# Side-chain variants of a minibinder against YjbR

A tyrosine on a loop of YjbR, a protein from Actinomycetota, marked the site examined here. Around it lay strands bearing methionine, aromatic and basic side chains, and another loop bearing a histidine and a further tyrosine. A 63-residue minibinder met this surface with two helices.

Target sequence: MVTEDDVRRLALALPEAVEKTMYGTPAFYVRGKWFARVREEGDVLVLPVGSEEEKAGLIAADPGAFFTTPHYDGSATVLVRFGAVDAEELGELLTDAWRLRAPGRLVAAFDTSPPPDRRLRGQGRRTRPGAGGAGDGERGDRRTA

Starting binder sequence: SNAAEAETAEEDDRALKEINQLIPKAKKLGAATKEEIPVLIAKYEMGITARELVRMLKEKLAQ

In the starting model, both helices touched that tyrosine, target Tyr23. Helix 1 also ran past target Lys20, Met22 and Tyr29, while helix 2 covered target Trp34, Arg37, His71 and Tyr72. Each round mutated the baseline, the best binder design up to that point, and was compared with it. All structures and binding outcomes were computational estimates, and none was measured.

## Round 1: D12V

D12V, in helix 1, made the modelled interaction far weaker. Binder Asp12 had rested against target Gly32 and formed a salt bridge with target Lys33, whereas the variant could not be placed reliably. Valine cannot pair with a lysine, so the loss of charge may have been responsible. The starting design remained the baseline.

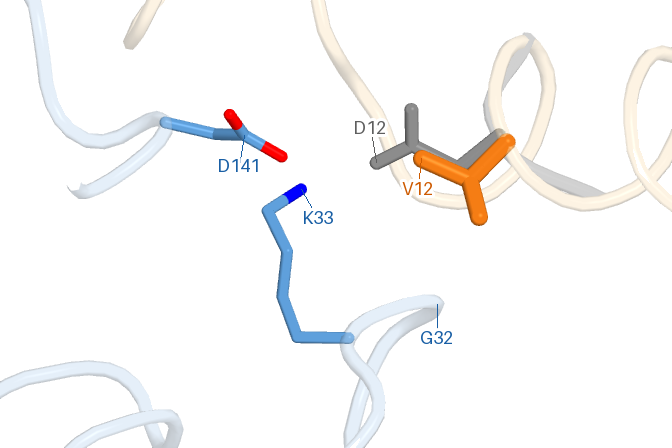
D12V laid onto the baseline pose, with the old side chain in gray, the new one in orange, and target Gly32, Lys33 and Asp141 in blue. These views use one predicted model apiece and draw its polar contacts as dashes; the text goes by what most predictions agree on, which may be fewer bonds.

## Round 2: N2Y/L16D

N2Y/L16D was a far poorer predicted binder and was dropped. Binder Asn2, in the N-terminal loop, had hydrogen-bonded to target Arg105, and Leu16 in helix 1 had packed against target Lys20 and Tyr29. No dependable pose emerged afterward. Burying a carboxylate in place of leucine was a plausible cost, but the two mutations were not separated.

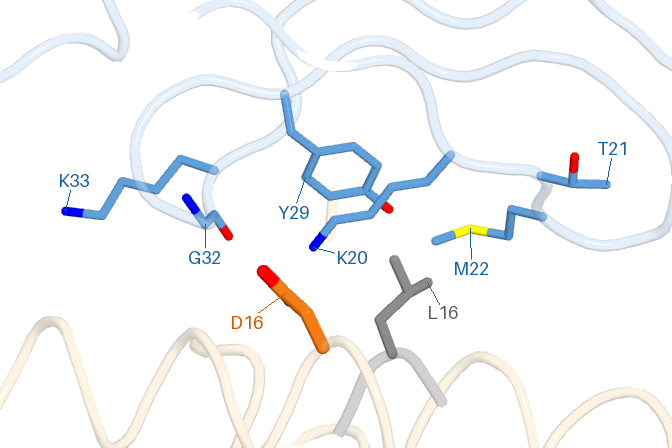
L16D among target residues including Lys20, Met22 and Tyr29.

## Round 3: A42M

A42M was predicted to destabilize the complex and was not kept. Binder Ala42, in helix 2, had sat against target His71 and Tyr72, and with methionine the binding arrangement became uncertain. Alanine lets a helix approach aromatic rings closely, and there may have been too little room for a longer side chain.

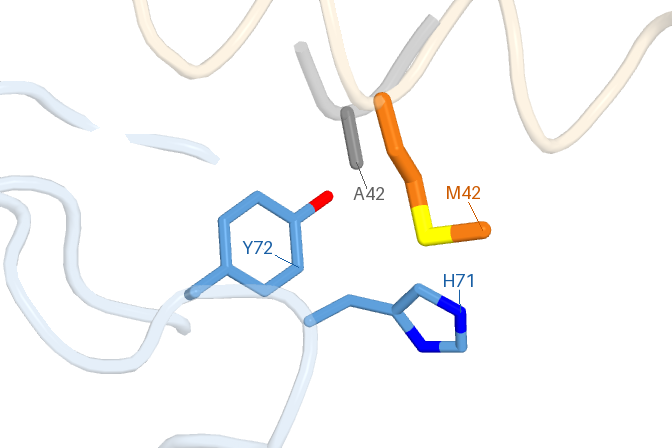
A42M beside target His71 and Tyr72.

## Round 4: K27L/V39E

K27L/V39E was expected to be a stronger binder and became the baseline. Binder Lys27 in helix 1 had lain against target Tyr23, and Val39 in helix 2 against target His71. Leu27 and Glu39 only grazed the same partners in this model, so the contacts did not explain the gain, and neither mutation could be credited alone.

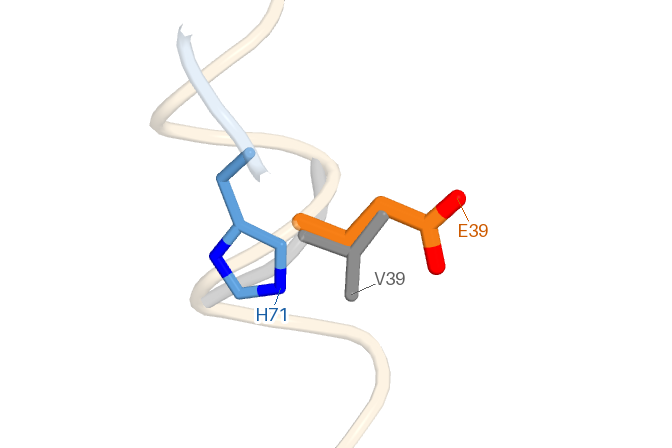
V39E next to target His71.

## Round 5: N2H

N2H left the modelled interaction essentially unchanged. In the binder's N-terminal loop, histidine preserved asparagine's hydrogen bond to target Arg105 and added some packing against it. Extra contact at a probably mobile chain end seemed to count for little, and Asn2 was retained.

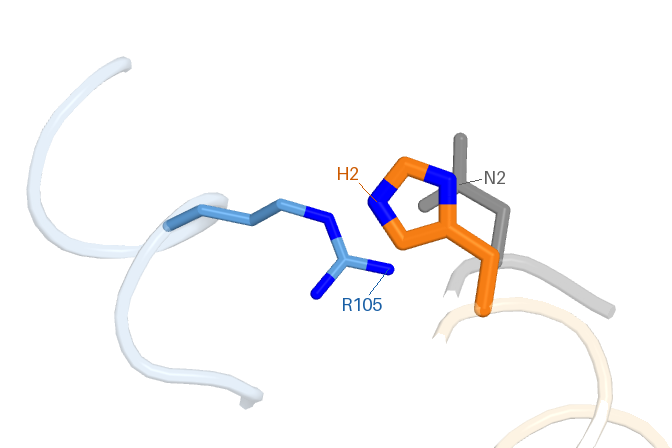
N2H with target Arg105.

## Round 6: N20S

N20S was predicted to destabilize the complex severely and was rejected. From helix 1, binder Asn20 had hydrogen-bonded to the backbone of target Thr21 and Tyr23, whereas serine merely brushed Thr21. Binder Leu16 also lost its packing against target Lys20, and binder Tyr44 its hydrogen bond to target Tyr29. Serine was probably too short to reach the backbone groups that helped position the helix.

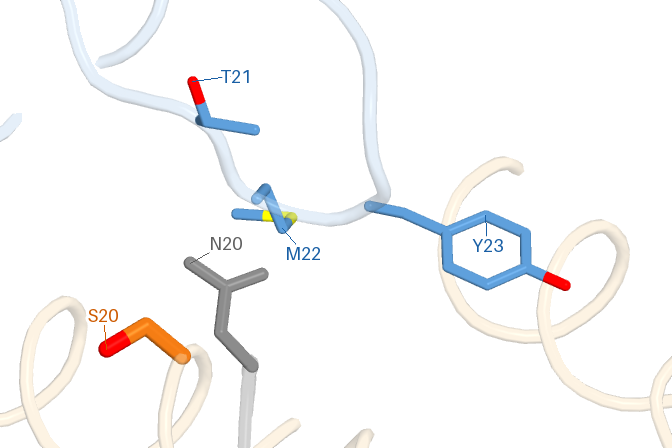
N20S alongside target Thr21, Met22 and Tyr23.

## Round 7: N20Y

With N20Y, the modelled interaction became far weaker. The variant had no trustworthy pose to compare with the backbone hydrogen bonds of binder Asn20. Tyrosine can also form hydrogen bonds, but its hydroxyl sits beyond a bulky ring that probably could not fit where the compact amide had. The baseline kept Asn20.

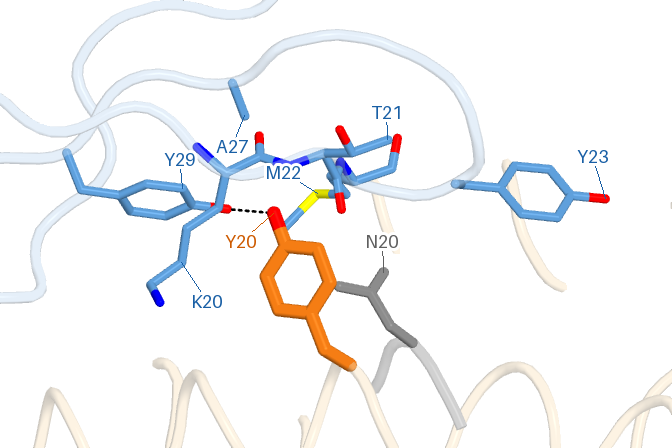
N20Y with target Lys20 through Tyr23, Ala27 and Tyr29.

## Round 8: M46I

M46I gave a better predicted binder and was carried forward. Like methionine, isoleucine at this helix 2 position packed against target Tyr72 and Ser75. Elsewhere, binder Asp12 lost its packing against target Gly32. Since the partners at position 46 stayed the same, the contacts offered no clear reason, although a less flexible side chain may give up less freedom on binding.

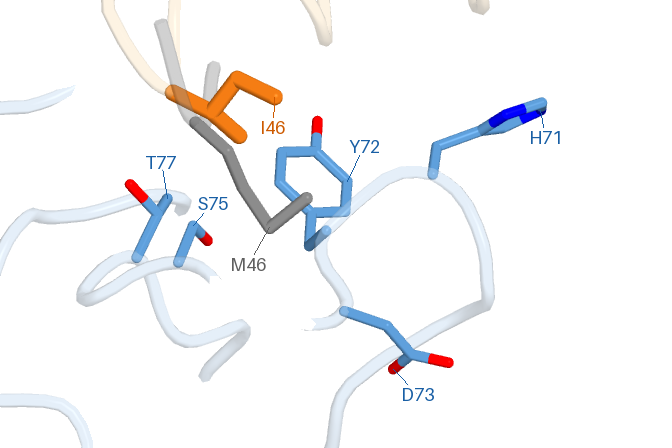
M46I near target His71, Tyr72, Asp73, Ser75 and Thr77.

## Round 9: D12V

D12V, now made on the K27L/V39E/M46I background, was predicted to stabilize the complex and joined the baseline. Binder Asp12 had by this stage only a marginal contact with target Gly32 and no salt bridge to target Lys33. Valine packed against both Tyr29 and Gly32 of the target, and binder Ile41 gained contact with target Arg37.

The same mutation had fared very badly in round 1. A likely reading was that aspartate no longer had a charge pairing to lose, leaving valine's nonpolar contact as a net gain. The effect of a mutation thus depended on the rest of the design.

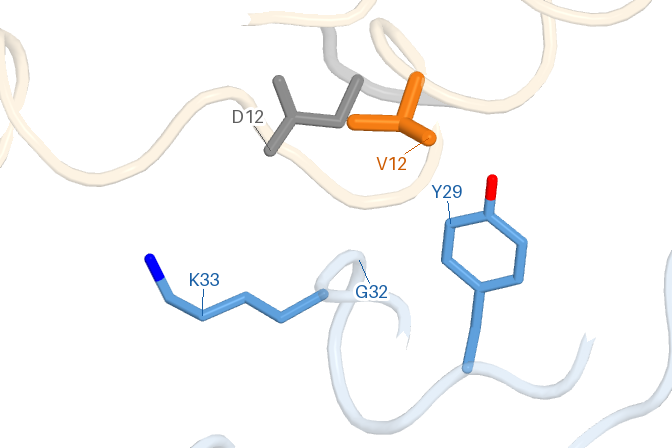
D12V beside target Tyr29, Gly32 and Lys33.

## Round 10: A9S

A9S was expected to bind about as well as the baseline and was not adopted. Binder Ala9, in helix 1, had scarcely reached target Arg31 and Gly32. Serine hydrogen-bonded to target Lys20, which binder Val12 now also touched, while binder Leu27 lost the packing it had by then made with target Tyr23. A hydrogen bond at the rim competes with water, which may have limited its value.

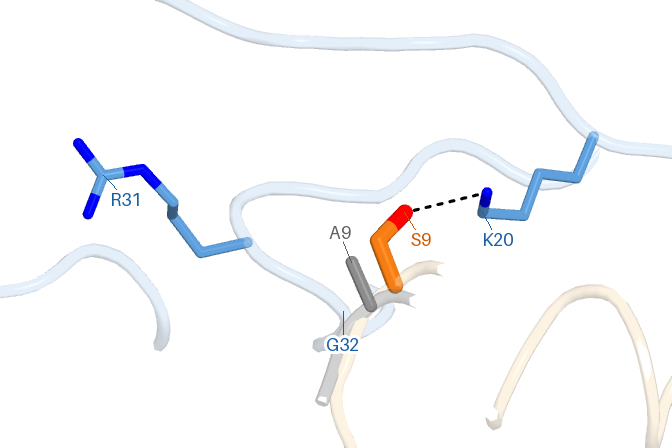
A9S with target Lys20, Arg31 and Gly32.

## Round 11: N20S

N20S, repeated on the current baseline, produced a far poorer predicted binder. The hydrogen bonds to the backbone of target Thr21 and Tyr23 disappeared, and serine found no lasting partner. Binder Leu16, Leu27 and Ile41 lost packing against target Met22, Tyr23 and Arg37, respectively. Losses on both helices suggested that Asn20 helped seat the whole binder, and it stayed.

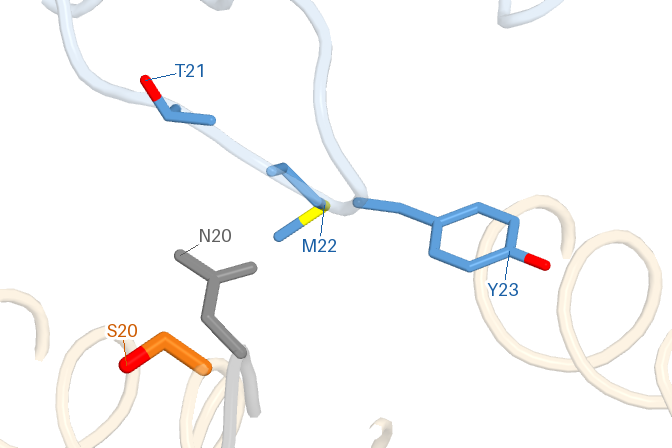
N20S opposite target Thr21, Met22 and Tyr23.

## Round 12: E45D

E45D made no appreciable difference to the modelled interaction. Binder Glu45, in helix 2, packed against target Trp34, Val46 and Tyr72, formed a salt bridge with Arg37, hydrogen-bonded to Tyr72 and made a backbone hydrogen bond with Thr77. Aspartate reproduced all of these, suggesting that either acid could reach. Binder Val12 gained contact with target Lys20, while binder Ile41 lost contact with target Arg37. Glu45 was retained.

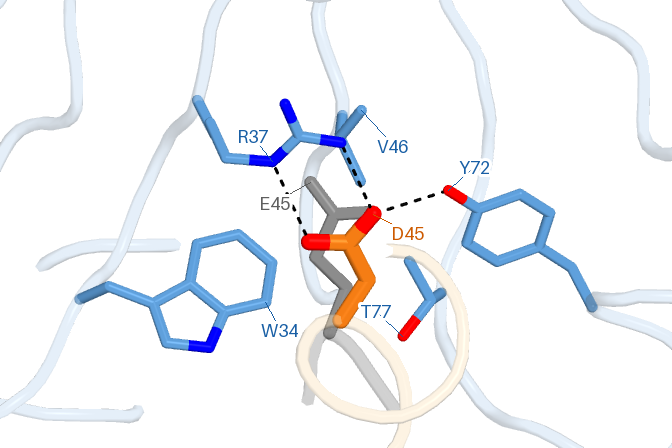
E45D among target Trp34, Arg37, Val46, Tyr72 and Thr77.

## Round 13: D13E

D13E was neither a better nor a poorer predicted binder. Both acids formed a salt bridge from helix 1 to target Lys20, whose flexible side chain could presumably accommodate the extra length. The baseline kept Asp13.

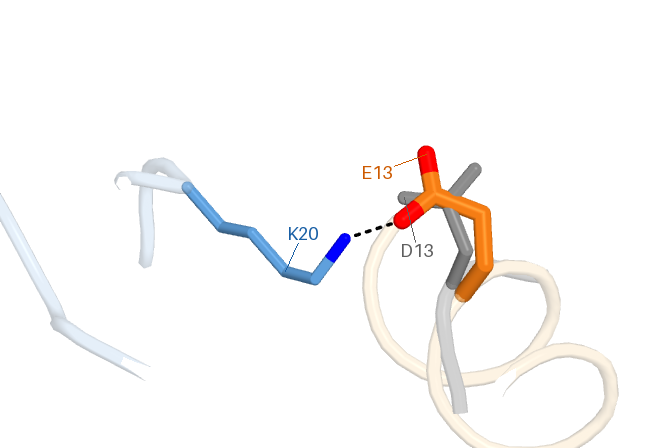
D13E next to target Lys20.

## Round 14: E5V

E5V was predicted to leave the stability of the complex about the same and was not taken forward. Binder Glu5, in the N-terminal loop, had paired with target Arg105 in the starting model but had no persistent contact in this baseline. Valine made none either, consistent with a position outside the interface.

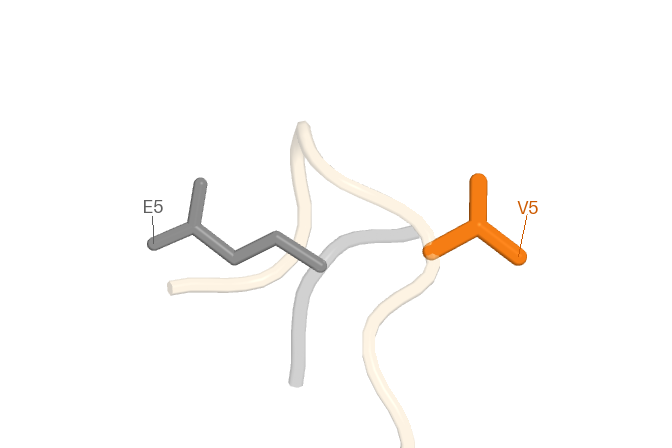
E5V, with no target residue near enough to be drawn.

## Round 15: L16F

L16F was expected to be a much weaker binder and was discarded. Binder Leu16 had nestled among target Lys20, Met22 and Tyr29. Phenylalanine kept the first two contacts but lost Tyr29. Both side chains are hydrophobic, so shape was the likely difference, with a flat ring fitting this surface less well than a branched aliphatic group.

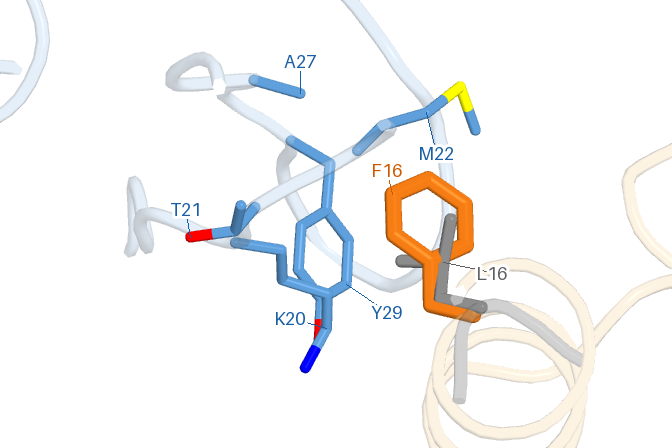
L16F among target Lys20, Thr21, Met22, Ala27 and Tyr29.

## Round 16: E45I

E45I weakened the modelled interaction sharply, and the baseline stood. The variant adopted no reliable pose. Isoleucine could supply neither the salt bridge to target Arg37 nor the side-chain hydrogen bond to target Tyr72 that binder Glu45 had made. Together with the tolerance of aspartate, this pointed to the carboxylate as the important feature, despite its many nonpolar neighbors.

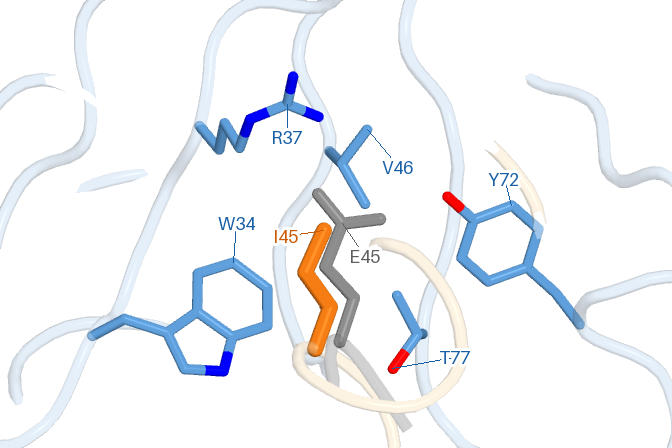
E45I laid onto the baseline pose, with target Trp34, Arg37, Val46, Tyr72 and Thr77.

## Round 17: L16W

L16W was predicted to destabilize the complex greatly and was set aside. Tryptophan still touched target Met22 and hydrogen-bonded to target Tyr29, but lacked leucine's packing against Lys20 and Tyr29. Binder Glu45 gained packing against target Arg37, while binder Leu27 lost its packing against target Tyr23. The new contacts apparently could not offset the poor fit of a larger ring.

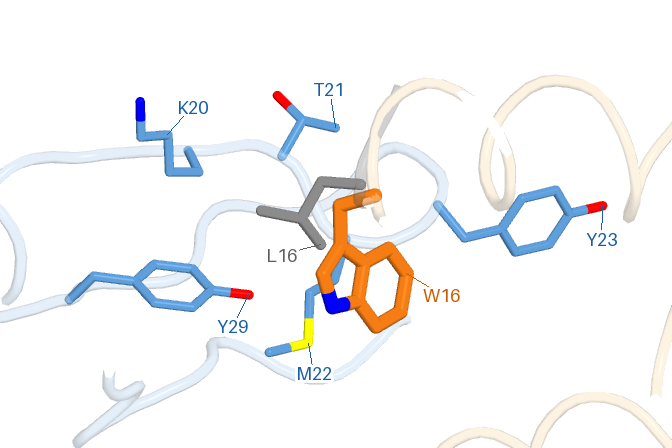
L16W beside target Lys20 through Tyr23 and Tyr29.

## Round 18: L16Q

L16Q yielded a much poorer predicted binder, so Leu16 remained. The model could not settle on a placement, and nothing definite replaced leucine's contacts with target Lys20, Met22 and Tyr29. Glutamine is close to leucine in size but polar, which suggested that this position needed hydrophobic character as well as a suitable shape.

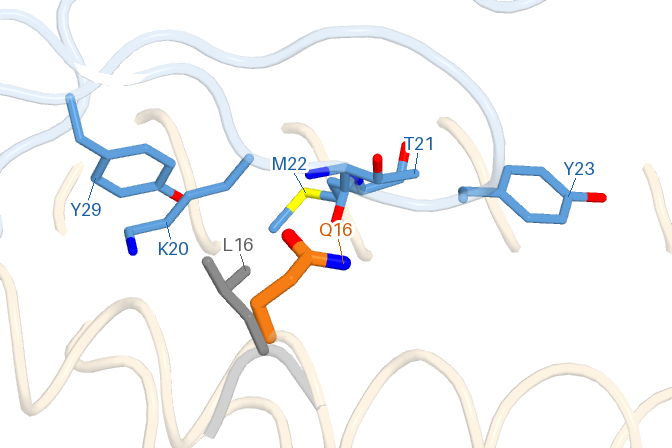
L16Q laid onto the baseline pose, with target Lys20 through Tyr23 and Tyr29.

## Round 19: V12T/Y44M

V12T/Y44M was expected to be a weaker binder and was not kept. Binder Thr12 preserved valine's packing against target Tyr29 and Gly32 and added a hydrogen bond to the Gly32 backbone. In helix 2, Met44 still touched target Met22 but lacked tyrosine's packing against target Trp34 and its hydrogen bond to Tyr29. Binder Leu16 and Leu27 lost packing against target Met22 and Tyr23, respectively, while binder Glu45 gained some against target Arg37. Removal of the tyrosine was a plausible cause, but neither mutation was tested alone.

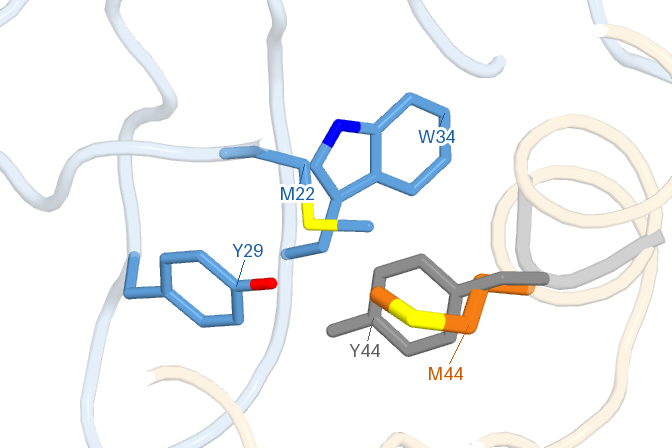
Y44M with target Met22, Tyr29 and Trp34.

## The final design

The best design was the round 9 baseline, D12V/K27L/V39E/M46I. It was a far better predicted binder than the start, and its interface was modelled with confidence.

Final binder sequence: SNAAEAETAEEVDRALKEINQLIPKALKLGAATKEEIPELIAKYEIGITARELVRMLKEKLAQ

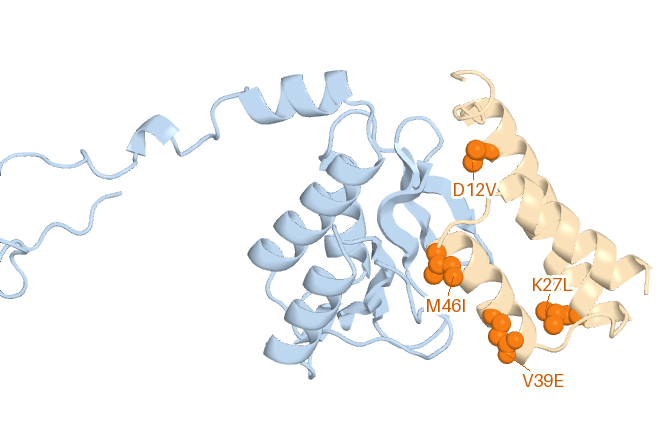
The whole final complex, with the target in pale blue, the binder in pale orange and the side chains that differ from the start as orange spheres.

## What YjbR wants from a binder

On helix 1, the predictions favored asparagine at position 20, whose amide reached the backbone of target Thr21 and Tyr23, and leucine at position 16, fitted among target Lys20, Met22 and Tyr29. Either acid served at position 13, opposite target Lys20. Valine at position 12 was favored against target Tyr29 and Gly32, but only in the later background, where aspartate had no salt bridge.

On helix 2, they favored a carboxylate at position 45 to engage target Arg37 and Tyr72, a small alanine over methionine at position 42, and isoleucine over methionine at position 46. Binder Tyr44, spanning target Met22, Tyr29 and Trp34, and the Leu27/Glu39 pair were supported only by double mutations. Binder Ile23, Leu27, Ile37 and Ile41 formed a nonpolar cradle for target Tyr23, although those isoleucines were never varied.

The mutations tried at binder positions 2, 5 and 9 mattered little. The predictions argued against aromatic or polar residues at position 16, a shorter or much bulkier residue at position 20, added bulk at position 42 and a hydrophobic replacement for the acid at position 45.